User: How can a small helical binder cover exposed methionines and aromatic rings while satisfying the polar groups around them? My target is a PAS fold-4 domain-containing protein from Eubacteriales, and my binder has 72 residues.

Target: MTEQKIREDQLITAFEMMWGKYHEPVRLIRRDFTIIAVNKACEAVGGVPGVKCNATSPELHKGCQAMEALKTNELKIVNSDRDGIHWTTFWIPVSGIPNYYLHFTNGLNEYMEKLKATSK

Starting binder: GKKEMEELRKELEKVFDEVIEELIKKMGLDPEDAKVVMQMMKMNFGQVMSSNDKEAMKVFKEHFEEMLEELR

This is the structural model for those sequences.
Amino acid sequence: MTEQKIREDQLITAFEMMWGKYHEPVRLIRRDFTIIAVNKACEAVGGVPGVKCNATSPELHKGCQAMEALKTNELKIVNSDRDGIHWTTFWIPVSGIPNYYLHFTNGLNEYMEKLKATSK
Amino acid sequence: GKKEMEELRKELEKVFDEVIEELIKKMGLDPEDAKVVMQMMKMNFGQVMSSNDKEAMKVFKEHFEEMLEELR
């Protein structure tokens, strides 16, 4: 066992270093569905920490892999094509502290840019 | 196909190595936080490489490229 154990505050700092300025909205989430951190892109679209992400209907989170990712400690991926965008959704368990994962969908930033271009 | 996946793996390995190199330099300035990031990155890299998902590899290559810009 050479892997360093991580406190939640260290995890939040590492999340900010890795994902803080990444162009897609990203959430750091506990097993109990509490969002403990969001990156800048997520803030820009109204995301806030301290709320539970499971308040949305199952239809909005169809194919949710959070529990499977945490059980297996494996990255989970869902790909789809819609609205001319290829969407890739991730659930990424965190190393060094149990029961935390990252969640985001690649494609949202591209979709929002397309909406801006067509609304001018 | 198989050739595109192999090239994508090589590109992802290269950018990952570059990010790790820059994080090692940052550990000299802020070592505790950089160690945590390195630990998380090594796990993510291993899982993406074993996934055989081309789109996931493209996303992570892009993420690591953005990290390089921030670290440099």

Expert: Burying nonpolar surface generally helps, while burying a polar group without a partner costs energy. All structures and binding outcomes here are computed predictions, not laboratory measurements.

User: Would you keep or drop a candidate with M43E, S51D, E62Q and E66P?

Expert: Drop it; predicted binding suffers greatly. In the starting binder, Met43 rests against target Asn73, Pro93 and Ser95, while Glu62 and Glu66 meet target His23. The candidate cannot be placed reliably, so its contacts are unknown. Proline may disrupt helix 3, but no swap is isolated.

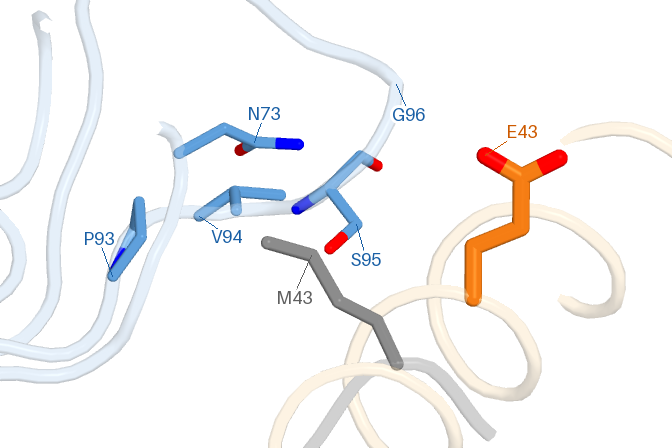
M43E beside target Asn73, Pro93 and Ser95, with the old side chain gray, the new one orange and target residues blue. The close-ups each come from a single predicted structure, whose polar contacts are dashed; the text follows the consensus of the predictions, so the two can differ.

User: Would K35A with V59T improve on the starting binder?

Expert: Yes, a predicted improvement, and this becomes the working design. Binder Thr59 keeps valine's contacts with target Phe90 and Phe104 and adds a hydrogen bond to Asn106. A similarly shaped side chain with a hydroxyl plausibly suits this partly polar spot. Binder position 35 only grazes target Gln4, before and after.

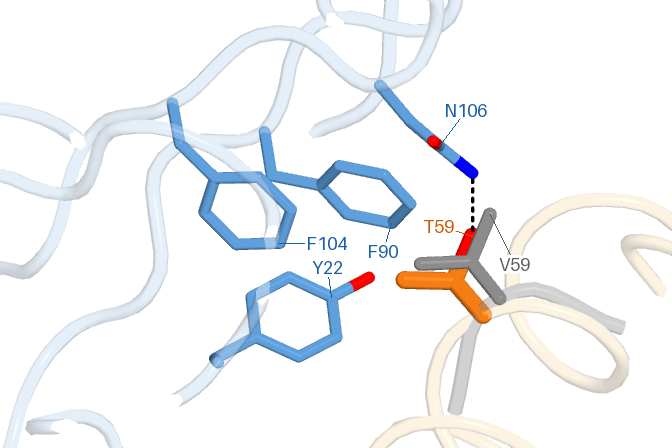
V59T among target Phe90, Phe104 and Asn106.

User: How does predicted affinity change with Q39S, A56W and T59M?

Expert: It falls sharply. Binder Ser39 loses glutamine's hydrogen bond to the target Gln4 backbone, and Met59 leaves target Phe90, Phe104 and Asn106 for His23. Binder Trp56 now reaches target Asn106, so extra bulk may be displacing helix 3.

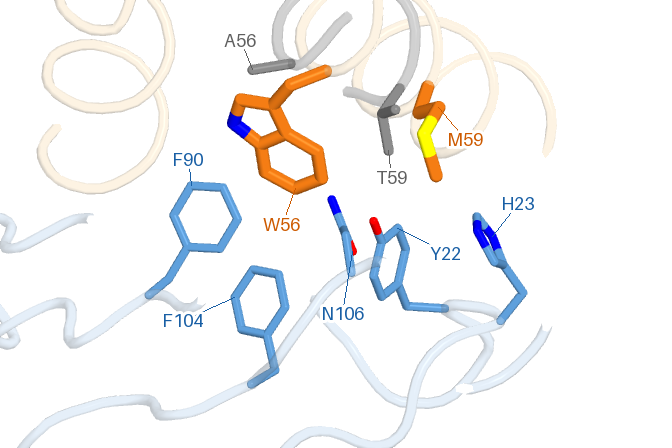
T59M and A56W near target His23, Phe90 and Asn106, with the old binder laid onto the new pose.

User: Give a verdict on Q39L with Q47L: tighter, looser or the same?

Expert: Looser, as modelled. Binder Leu39 finds target residues including Ile6 and Leu11, and Leu47 finds target Ile92. However, the glutamines' hydrogen bonds to the target backbone at Gln4 and Asn73 disappear, and the new greasy contacts apparently do not compensate.

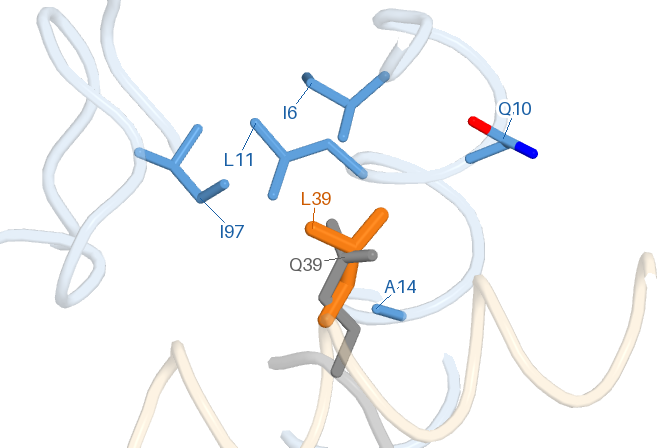
Q39L near target Ile6, Leu11 and Ile97, with the old binder overlaid on the new pose.

User: Do V37I, Q47A and E62K reduce the binder's hold?

Expert: Yes, the predicted hold is reduced. Binder residue 37 slides from target Ala14, Met17 and Met18 to Thr13. Binder Ala47 loses the hydrogen bond to target Asn73, and Lys62 loses those to target Tyr22 and His23. Any of these could matter.

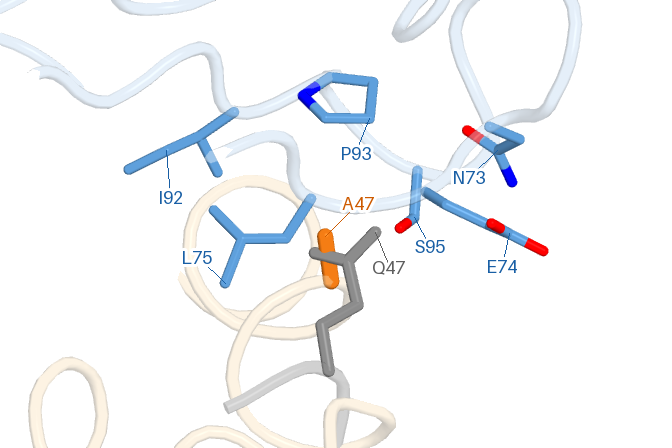
Q47A near target Asn73, Leu75 and Pro93.

User: Would you keep or drop E6R, M43D, Q47K and S50K?

Expert: Keep them; predicted binding improves, making this the working design. Binder Gln47 bonds only to the target Asn73 backbone, whereas Lys47, in a shifted pose, hydrogen-bonds to target Asn73, Ser95 and the Pro93 backbone. Its amine seems suited to these oxygens, though the four swaps share the result. Binder Asp43 stays against target Ser95, Lys50 brushes target Leu75, and Arg6 makes no lasting contact.

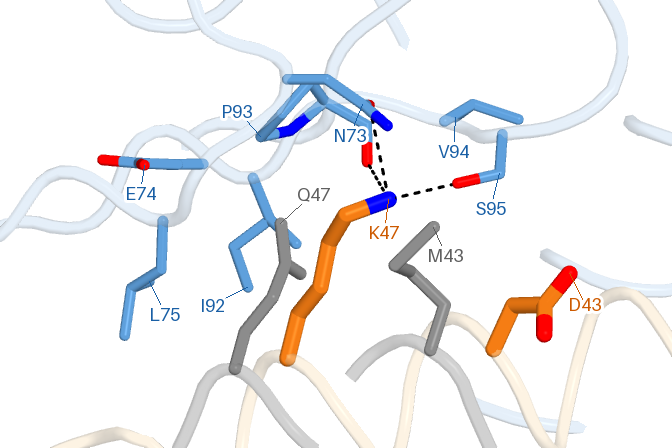
Q47K and M43D beside target Asn73, Pro93 and Ser95.

User: Would V37P, M38Q, F60L and E70L improve the working design?

Expert: No, a large predicted setback, with no trustworthy placement to inspect. The swaps remove binder Phe60's ring from target Trp19, Tyr22, Phe90 and Phe104, and binder Glu70's charge from target Lys21. Proline may also distort helix 2.

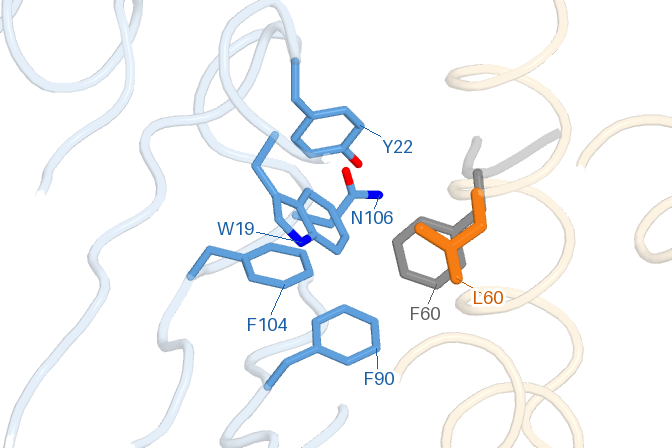
F60L among target Trp19, Tyr22, Phe90 and Phe104.

User: Describe the effect of L29F, V37A, D43E and F64L.

Expert: Predicted affinity falls steeply. Binder Glu43 hydrogen-bonds to target Ser95, but this longer acid sits near target Glu3, which may repel it. Binder Leu64 loses phenylalanine's contact with target Met18, Ala37 moves off target Gln10 and Thr13, and Phe29 finds no stable partner.

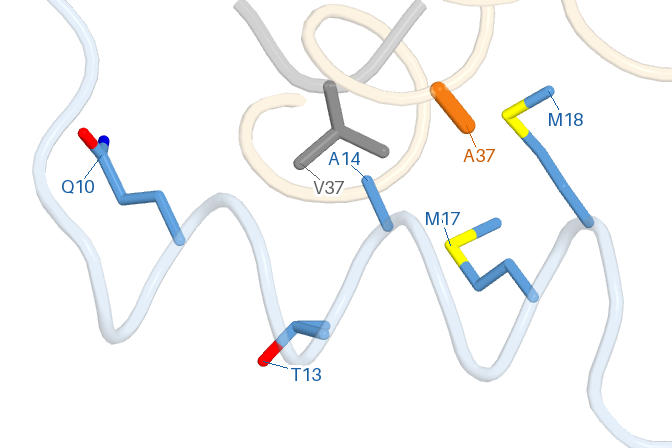
V37A facing target Thr13, Ala14 and Met17.

User: Tighter, looser or the same with K47Y, F64M and M67I?

Expert: Much looser, by prediction. Binder Tyr47 still lies against target Asn73, Ile92 and Pro93 but makes none of lysine's hydrogen bonds, suggesting that filling this space is not enough. Binder Ile67 gains contact with target Met18 as binder Met64 loses it.

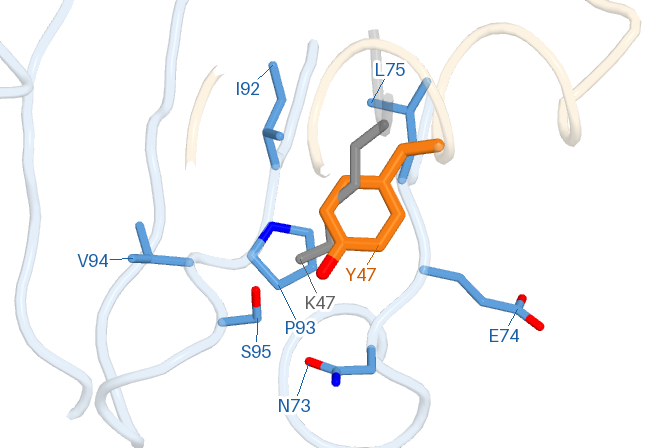
K47Y beside target Asn73, Ile92 and Pro93.

User: Do L29D, D53A, F64L and M67I weaken the hold?

Expert: Yes, the modelled hold weakens. Binder Asp53, in a loop, hydrogen-bonds to target Asn79 and His86, which alanine's side chain cannot do. Target Met18 again trades binder residue 64 for Ile67, and binder Asp29 has no regular partner.

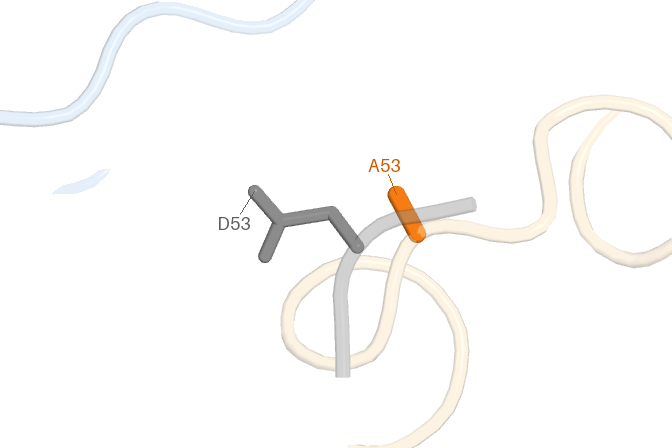
D53A, with the old binder laid onto the new pose and no target residue close enough to draw.

User: Keep or drop V37I, D53N and H63V?

Expert: Drop them; computed binding suffers. Binder Asn53 touches target Ile77 instead of bonding to Asn79 and His86, and binder Ile37 shifts toward target Met17. Binder Val63 exchanges histidine's hydrogen bond to the target Met18 backbone for packing against that residue. Their separate effects are unresolved.

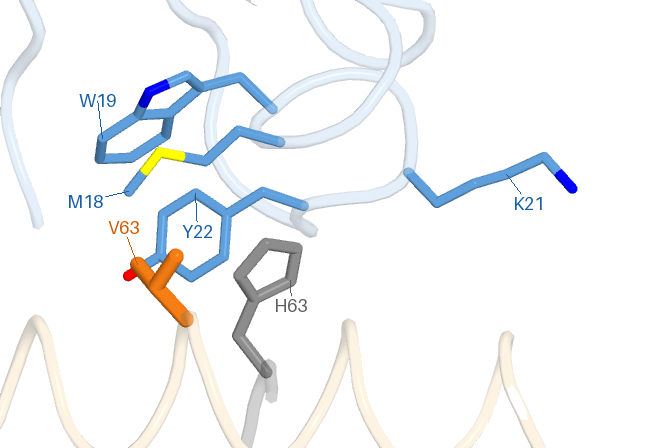
H63V against target Met18, Trp19 and Tyr22.

User: Would moving to F60Y with E70M be an improvement?

Expert: No, a predicted setback. Binder Tyr60 keeps target Trp19 and Phe90 but trades Tyr22 and Phe104 for Ile92. Binder Met70 touches target Lys21 without glutamate's salt bridge. Either a hydroxyl in nonpolar surroundings or the missing charge could be responsible.

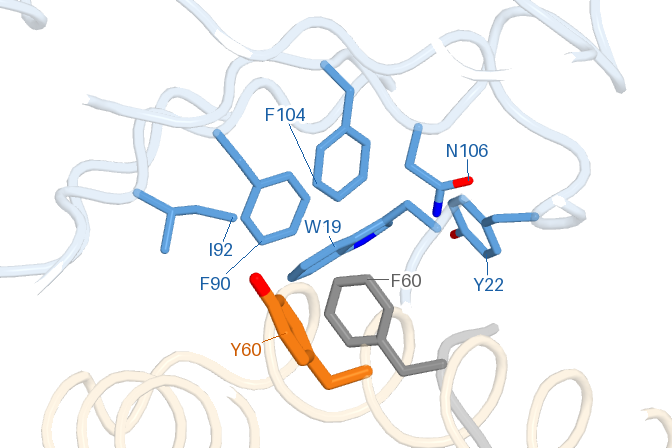
F60Y among target Trp19, Phe90 and Ile92.

User: What happens to predicted affinity with N44F and A56P?

Expert: It falls a long way. Binder Phe44 adds contacts with target Ile92 and Leu102 but loses asparagine's hydrogen bond to target Trp19. Binder Pro56 adds target Leu75 and Ile77, yet may strain helix 3. The pose shifts, perhaps to accommodate the bulk.

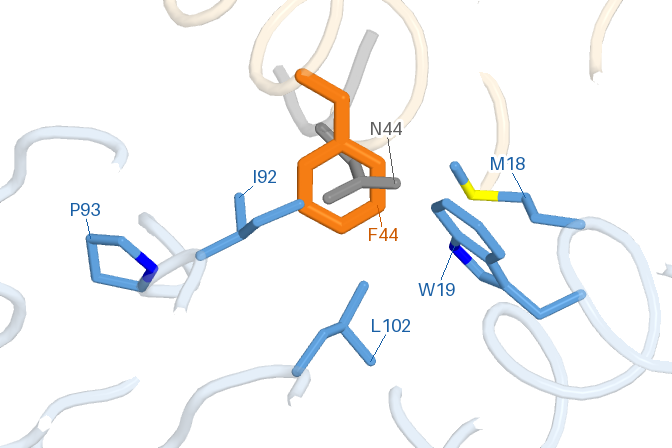
N44F near target Met18, Trp19, Ile92 and Leu102.

User: What is the verdict on M40V, H63V and E66I?

Expert: Tighter, as predicted, and this becomes the working design. Binder Val40 covers target Ala14 and Met18, where methionine meets Ile6, Leu11 and Ala14. Binder Val63 again gives up its backbone bond and sits on target Met18, Trp19 and Tyr22, while binder Ile66 reaches Tyr22 in place of an unengaged glutamate. The binder also resettles, pairing its Glu32 with target Arg7. Better nonpolar coverage may explain the gain, but H63V also appears in a losing candidate, so its companions seem to matter.

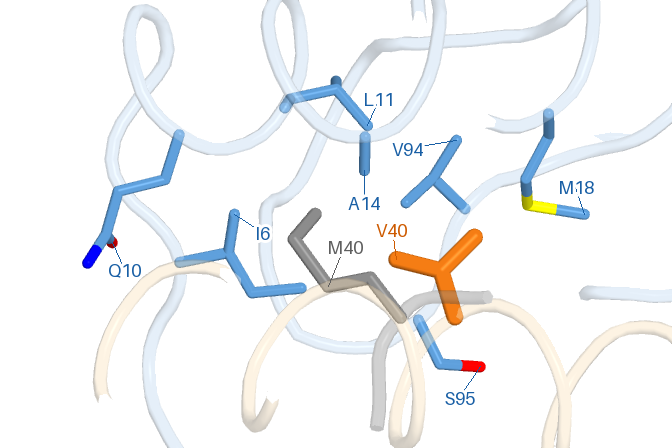
M40V near target Leu11, Ala14 and Met18.

User: Do D33N and A35M reduce the hold?

Expert: No, the expected hold is about the same, and the working design stays. Binder residue 33 touches target Thr13 as either acid or amide, and residue 35 has no persistent target contact either way.

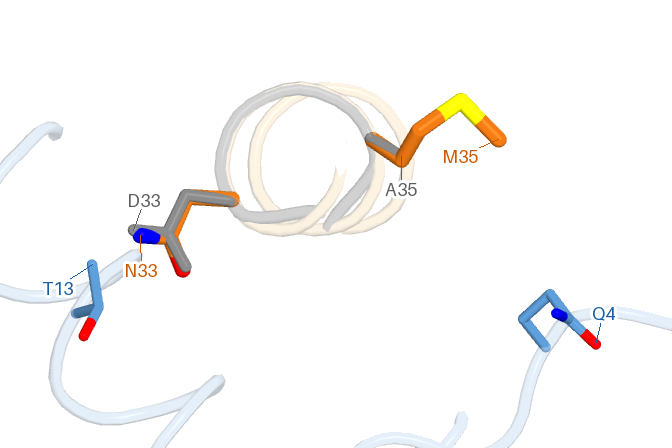
D33N and A35M with target Gln4 and Thr13.

User: Would you keep or drop E32F with K47H?

Expert: Drop it; predicted binding suffers. Binder Phe32 touches target Met17 but forfeits the salt bridge to Arg7 and hydrogen bond to Gln10. Binder His47 rests on target Leu75 without lysine's bonds to Asn73 and Ser95. Both replace polar pairing with simple contact, a likely cost.

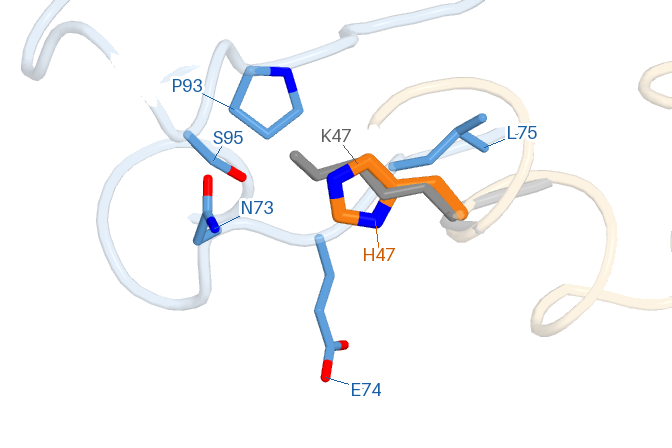
K47H near target Asn73, Leu75 and Ser95.

User: Would D43T, E55L and V63L improve the working design?

Expert: No, a large predicted setback. Binder Thr43 loses aspartate's hydrogen bonds to target Ser95, and Leu55 keeps target Thr88 but loses His86. Binder Leu63 meets the same residues as valine, so the contacts do not reveal whether its size hurts.

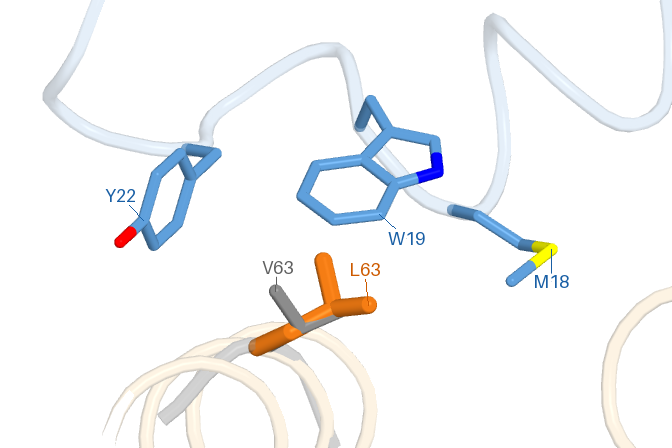
V63L against target Met18, Trp19 and Tyr22.

User: Which design is best overall?

Expert: The one carrying E6R, K35A, M40V, M43D, Q47K, S50K, V59T, H63V and E66I. It is predicted to bind far better than the start, with a confidently modelled interface.

Final binder: GKKEMRELRKELEKVFDEVIEELIKKMGLDPEDAAVVMQVMKDNFGKVMKSNDKEAMKTFKEVFEIMLEELR

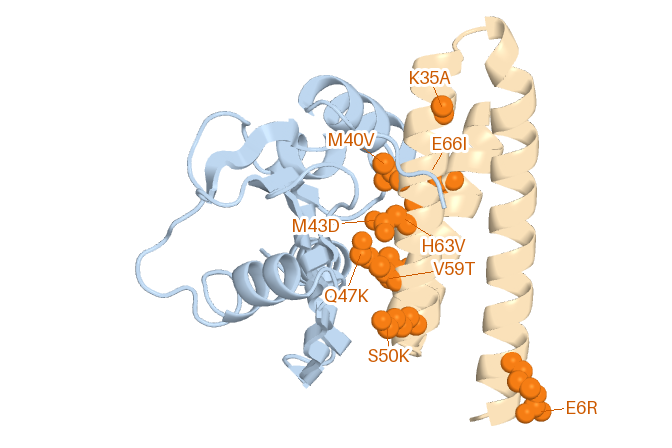
The final complex, with the target pale blue, the binder pale orange and side chains that differ from the start as orange spheres.

User: What does this target want from a binder?

Expert: The predictions favor a compact nonpolar centre, supplied by helices 2 and 3. Binder valines at 37, 40 and 63, with Ile66, cover target Ala14, Met17, Met18, Trp19 and Tyr22, while binder Phe60 meets target Trp19 and Ile92.

Around that centre they favor matched polar groups on the binder: Lys47 for target Asn73 and Ser95, Asp43 for target Ser95, Thr59 for target Asn106, Gln39 for the target Gln4 backbone, and glutamates at 32 and 70 for target Arg7 and Lys21.

They disfavor prolines in the contacting helices, extra bulk at binder positions 44, 56 and 59, and trading those polar partners for greasy side chains. Because the swaps come in groups, each preference at a single position remains an inference.